# A nanobody against a PemK/MazF family toxin

The starting design was a 119-residue nanobody set against a helix, neighboring loops and strands of a type II toxin-antitoxin system PemK/MazF family toxin from Clostridium perfringens. All structures and changes in binding described here were computed, not measured.

Target sequence: MARKIDTRFKRGDVLLIDLGQEVKGSEQKGKRPCVVISNNRGNGFSPVLTVLSITSQQKAAIPTHVEIEKSLENGLTYDKSLVLAEQVRTISKERVIRKFGTLSEDDMQKVDKAIMKSLFN

Starting nanobody: QVQLVESGGGLVQAGGTLKLSCAASGSTSSIQFMAWYRQAPGKQRELVASISSAGYTLYADSVKGRFTISKDNAENTLYLRMNSLKPEDTAVYYCKAFLFAGSVLDSYWGQGTQVTVSS

Numbering runs sequentially along each chain, without an antibody scheme. The binder's F33, Y56 and L58 lay along the target helix bearing D112, I115, M116 and L119, while its A35, L47, S50 and F98 surrounded target F120. CDR1 hydrogen-bonded to target R11, N39 and R41, and CDR3 reached target T50, V88 and T90. Each mutant was built from, and compared with, the best design so far, called the incumbent.

## CDR3 and CDR2 at the strands and helix

By the model's reckoning, the S50E+F100R+G102K mutant was a weaker binder than the starting design. Binder S50 had rested against target F120, F100 against T50 and V88, and G102 had made a backbone hydrogen bond to T90. The mutant could not be placed reliably. Long, charged side chains may have suited these sites poorly, but no single edit could be blamed.

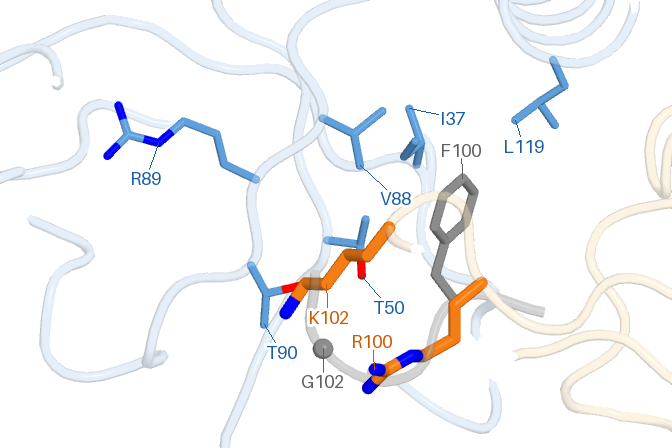
F100R and G102K laid onto the earlier pose near target T50, V88 and T90, with old side chains gray, new ones orange and target residues blue. The close-ups each come from a single predicted structure, whose polar contacts are dashed; some don't hold up in repeat predictions, and the text doesn't count them.

G102H alone was expected to weaken binding. With this CDR3 glycine replaced, the binder's position became uncertain. Glycine allows close approach and unusual backbone angles, either of which may have supported the bond to target T90.

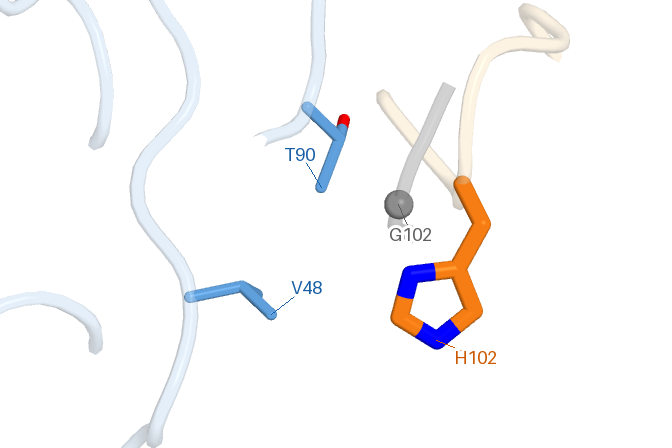
G102H near target V48 and T90.

The interface after Y56L was plausibly more stable. This CDR2 tyrosine had touched target D112 and M116; leucine kept M116 and met K113, while binder Q32 gained a hydrogen bond to the backbone of target I37. A compact aliphatic group probably fitted well between methionine and the hydrocarbon stem of lysine. The mutant became the incumbent.

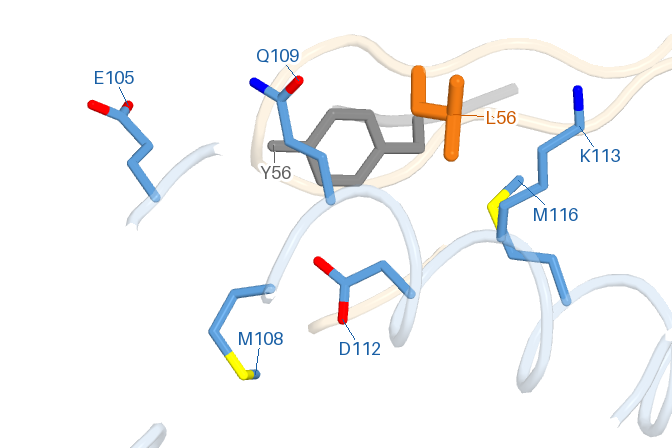
Y56L beside target D112, K113 and M116.

Binding was modelled for S50G+F100N, and the pair helped. In the incumbent, binder F100 had contacted target I37, S38, T50 and I115 and bonded to N39 through its backbone; asparagine only grazed T50. Binder G50 just brushed target M116 and F120. Framework Y37 gained a hydrogen bond to the backbone of target F120, although binder S103 lost one to T90. Smaller side chains may have let the framework settle closer. Both edits were kept, their separate contributions unknown.

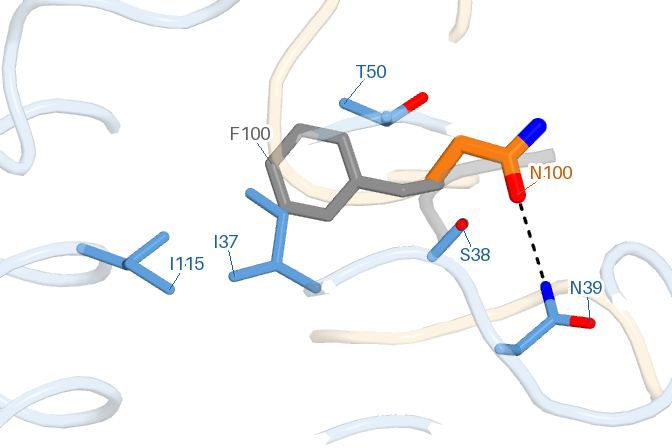
F100N among target I37, S38, N39, T50 and I115.

## The hydrophobic patch around target F120

In the presence of F98A, predicted binding appeared diminished. This CDR3 phenylalanine had covered target L119 and F120, and the alanine mutant found no dependable placement. A methyl group was presumably too small to shield those nonpolar side chains from water.

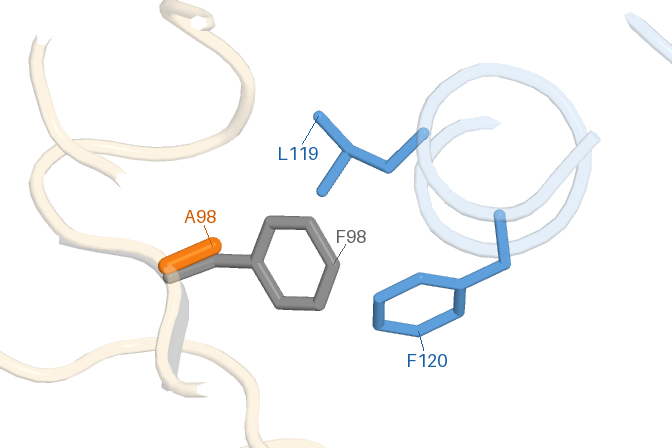
F98A opposite target L119 and F120.

The model rated S30A+G50D a far weaker binder than the incumbent and could not seat it with confidence. Binder S30 had bonded to target N39 through its backbone, which alanine could in principle also do. Suspicion therefore fell on aspartate, which put a charge where glycine had adjoined target M116 and F120, though the edits were not separated.

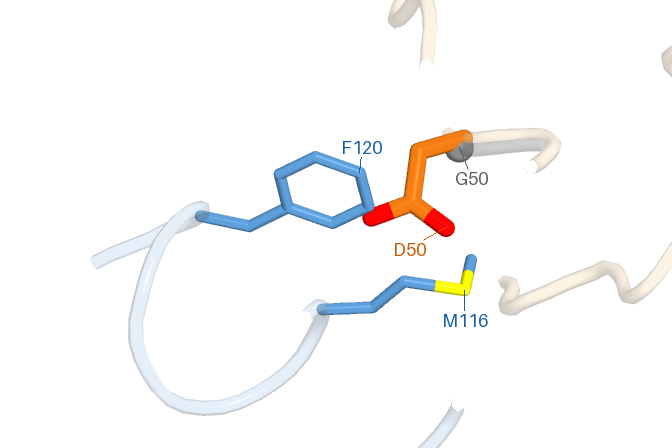
G50D laid onto the earlier pose near target M116 and F120.

F33L+L56F was expected to weaken binding. In CDR1, leucine retained target M116 and L119 but gave up the ring's contacts with I115 and F120. Binder F56 kept target K113 and reached Q109, leaving D112 and M116. Despite some gains elsewhere, binder A35, Y37 and F98 all lost their hold on target F120, suggesting that the pair had loosened the hydrophobic center.

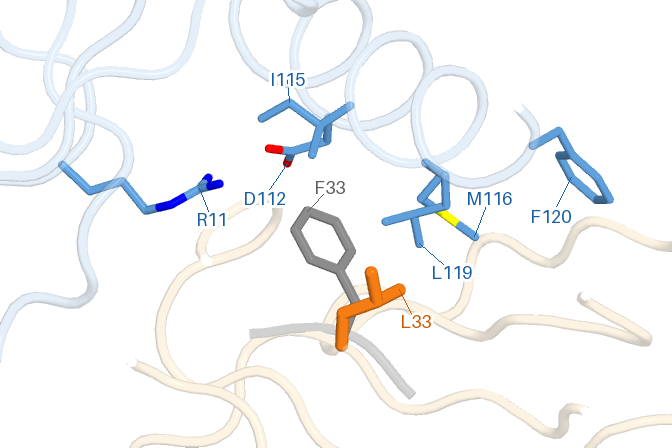
F33L facing target I115, M116, L119 and F120.

F98W yielded a plausibly more stable interface. Tryptophan met the same target residues, L119 and F120, and its broader ring probably covered them more fully. Binder F33 also reached target D112, L58 reached K117, and the L99 backbone bonded to N39, while binder S29 lost its hydrogen bond to R41. This mutant became the incumbent.

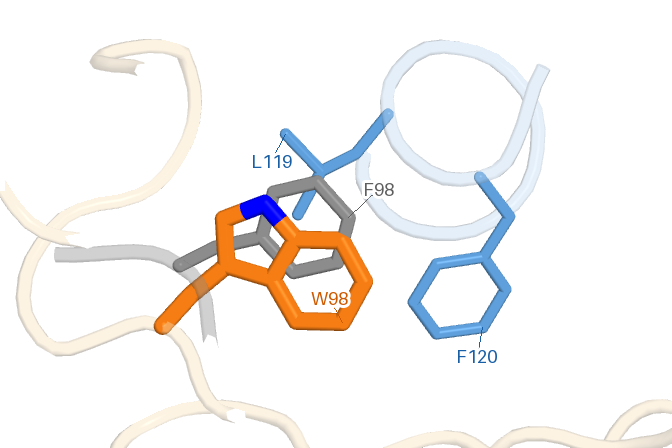
F98W against target L119 and F120.

## The binder's loops near target T90 and N39

When binding was computed for S103P, the edit hurt. Serine had made no lasting target contact, whereas proline formed a backbone-to-backbone hydrogen bond with target T90, and binder L105 met L119. However, binder Q32 lost its bond to target I37, L99 its bond to N39, and F33 its contact with D112. Proline restricts the backbone, so a local gain may have cost fit elsewhere.

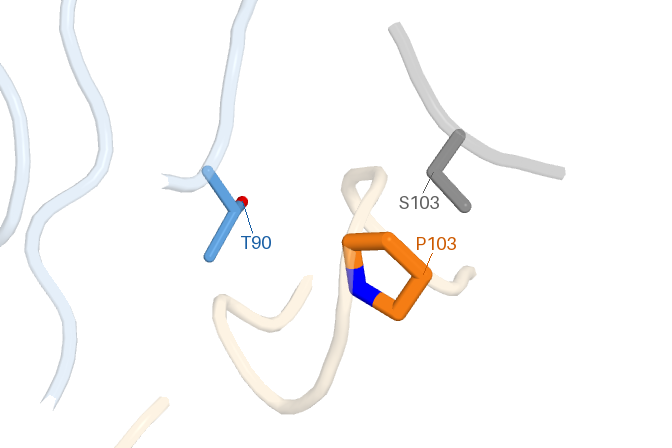
S103P near target T90, with the old binder laid onto the new pose.

With S29G+Q32L, modelled binding appeared diminished. Binder G29 gained a backbone hydrogen bond to target N39. Q32, which had bonded to the I37 backbone and leaned on N39, became a leucine resting against S38. Binder L99 and N100 lost bonds to target N39, although N100 and G102 gained bonds to T50 and T90. Leucine has no hydrogen-bonding side chain, a possible handicap on this polar loop, but its effect was not isolated.

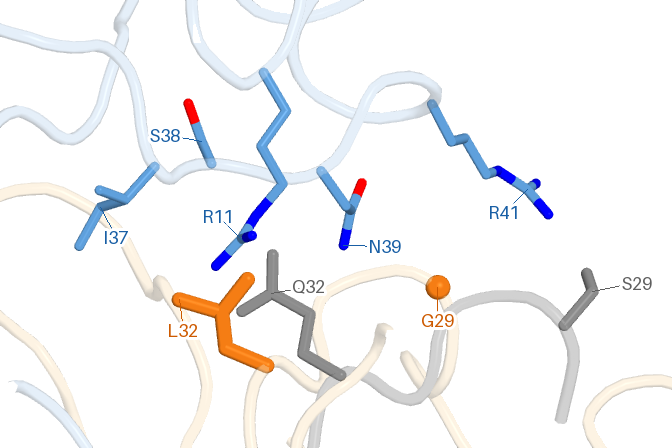
Q32L and S29G near target I37, S38, N39 and R41.

## The central cleft along the target helix

By the model's estimate, F33V was a far weaker binder than the incumbent. Phenylalanine had spanned target D112, I115, M116 and L119; valine touched only M116, L119 and F120. Binder Q32 also lost its contacts with target I37 and N39, and L99 its bond to N39. Valine was hydrophobic but apparently too short to fill the site and support the neighboring loops.

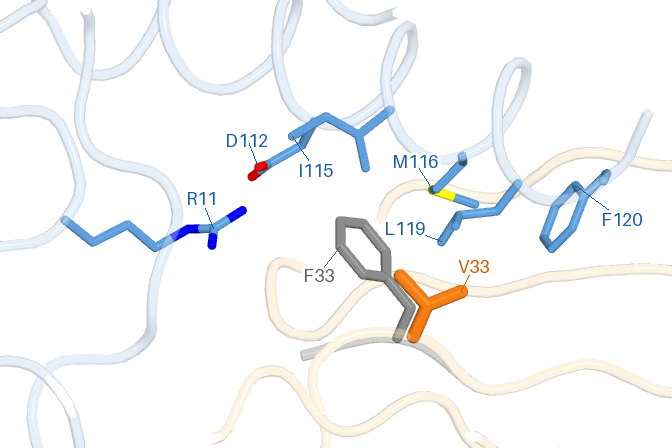
F33V beside target D112, I115, M116, L119 and F120.

F33D was expected to weaken binding sharply, and no trustworthy arrangement of the complex emerged. Aspartate removed the same ring and brought a negative charge toward nonpolar residues and target D112, probably adding burial and repulsion costs.

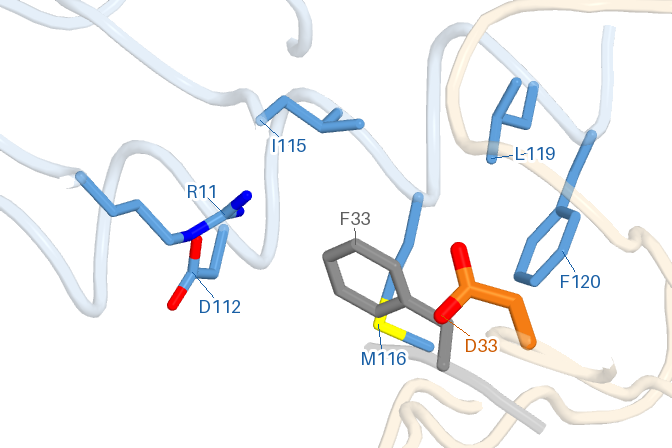
F33D near target D112, I115, M116 and L119.

The interface after Q32F+W98Y+A101D was plausibly far less stable, with its geometry unresolved. The edits removed the amide that bonded to target I37, shrank the ring over L119 and F120, and put a charge where binder A101 had skimmed I37, T50, I115 and L119. Any of these could have contributed, so tyrosine itself remained unjudged.

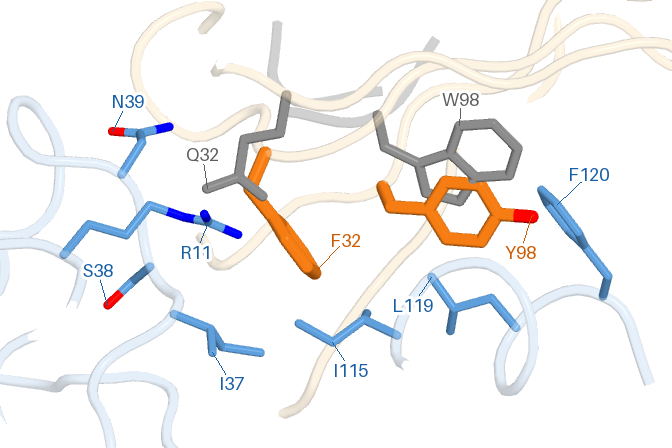
Q32F and W98Y near target I37, N39, L119 and F120.

Binding was predicted for G50F, which hurt it severely. Glycine had only lightly touched target M116 and F120, and the mutant had no convincing fit. Because even a hydrophobic replacement fared badly, space was the likely limit, consistent with the earlier mutants carrying glutamate or aspartate here.

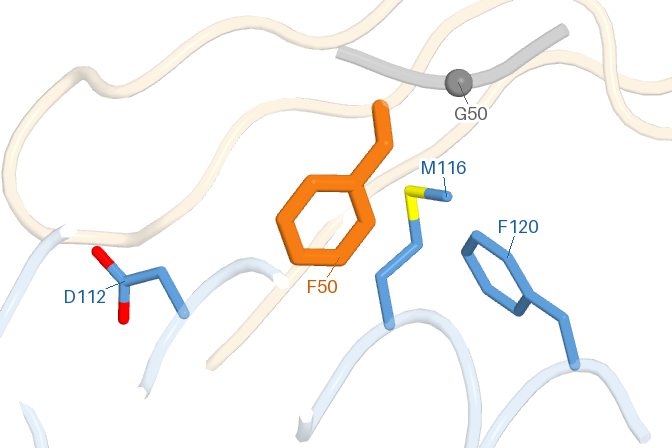
G50F near target D112, M116 and F120.

## The rim of the interface

In the presence of S29G+S53P+S103P, predicted binding appeared enhanced. None of these serines had held a steady target contact. The binder shifted, with P53 in CDR2 resting against target R11 and N39, G29 grazing N39, R41 and G42, and P103 bonding backbone to backbone with T90. Binder I31 and Q32 gained hydrogen bonds to target N39, while the Q32 bond to I37 and contacts from F33 to D112 and L58 to K117 disappeared.

All three edits entered the incumbent. S103P had been unfavorable alone, so its companions evidently mattered, but the credit could not be assigned to S53P by itself.

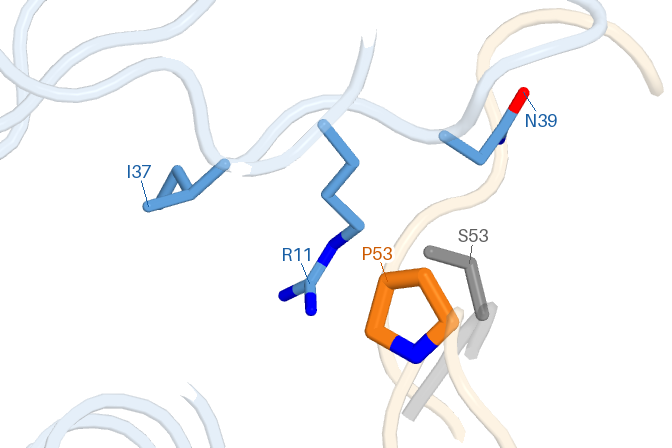
S53P near target R11, I37 and N39, with the old binder laid onto the new pose.

The model judged P103T a weaker binder than the incumbent. Threonine preserved the backbone hydrogen bond with target T90, so the contacts did not explain the decline. Proline's rigidity may have been useful in the shifted pose, though not in the earlier one.

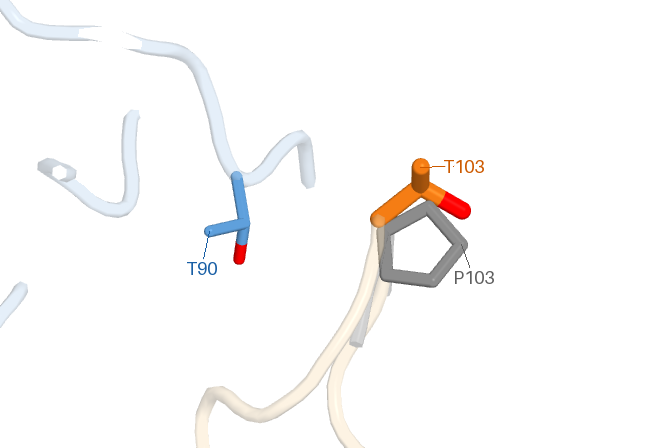
P103T beside target T90.

## What the target wants from a binder

The best design carried S29G+S50G+S53P+Y56L+F98W+F100N+S103P. It was predicted to bind far better than the start, with a confidently modelled interface.

Final nanobody: QVQLVESGGGLVQAGGTLKLSCAASGSTGSIQFMAWYRQAPGKQRELVAGISPAGLTLYADSVKGRFTISKDNAENTLYLRMNSLKPEDTAVYYCKAWLNAGPVLDSYWGQGTQVTVSS

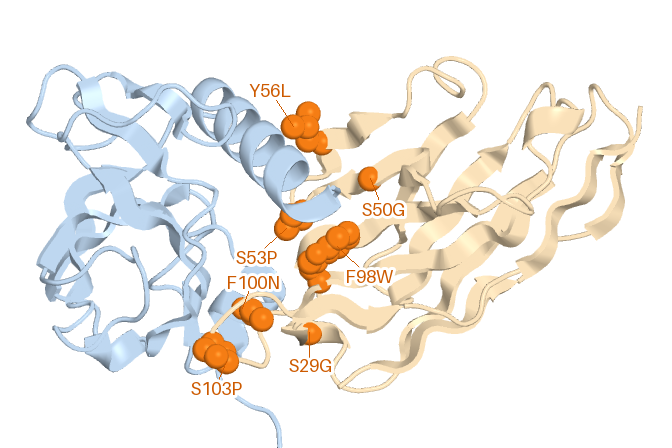
The final complex, with the target pale blue, the binder pale orange and side chains differing from the start as orange spheres.

The predictions favored thorough hydrophobic coverage of target I115, M116, L119 and F120. That meant phenylalanine at binder position 33, a large aromatic at 98, with tryptophan preferred, and leucine over tyrosine at 56. Binder A35, L47 and L58 completed this surface, and Y37 bonded to the target's F120 backbone. Position 50 appeared to need a very small residue.

Around that center, the favored design supplied polar partners: binder I31's backbone and Q32 for target N39, S52 for D112, N100 for T50, and the backbones of G102 and P103 for T90. Prolines at 53 and 103 were favored only as a set with G29.

The predictions argued against shrinking 33 or 98, adding bulk at 50 or 102, and placing charge in the hydrophobic center. They also cautioned against valuing a new hydrogen bond without checking what the other loops had lost.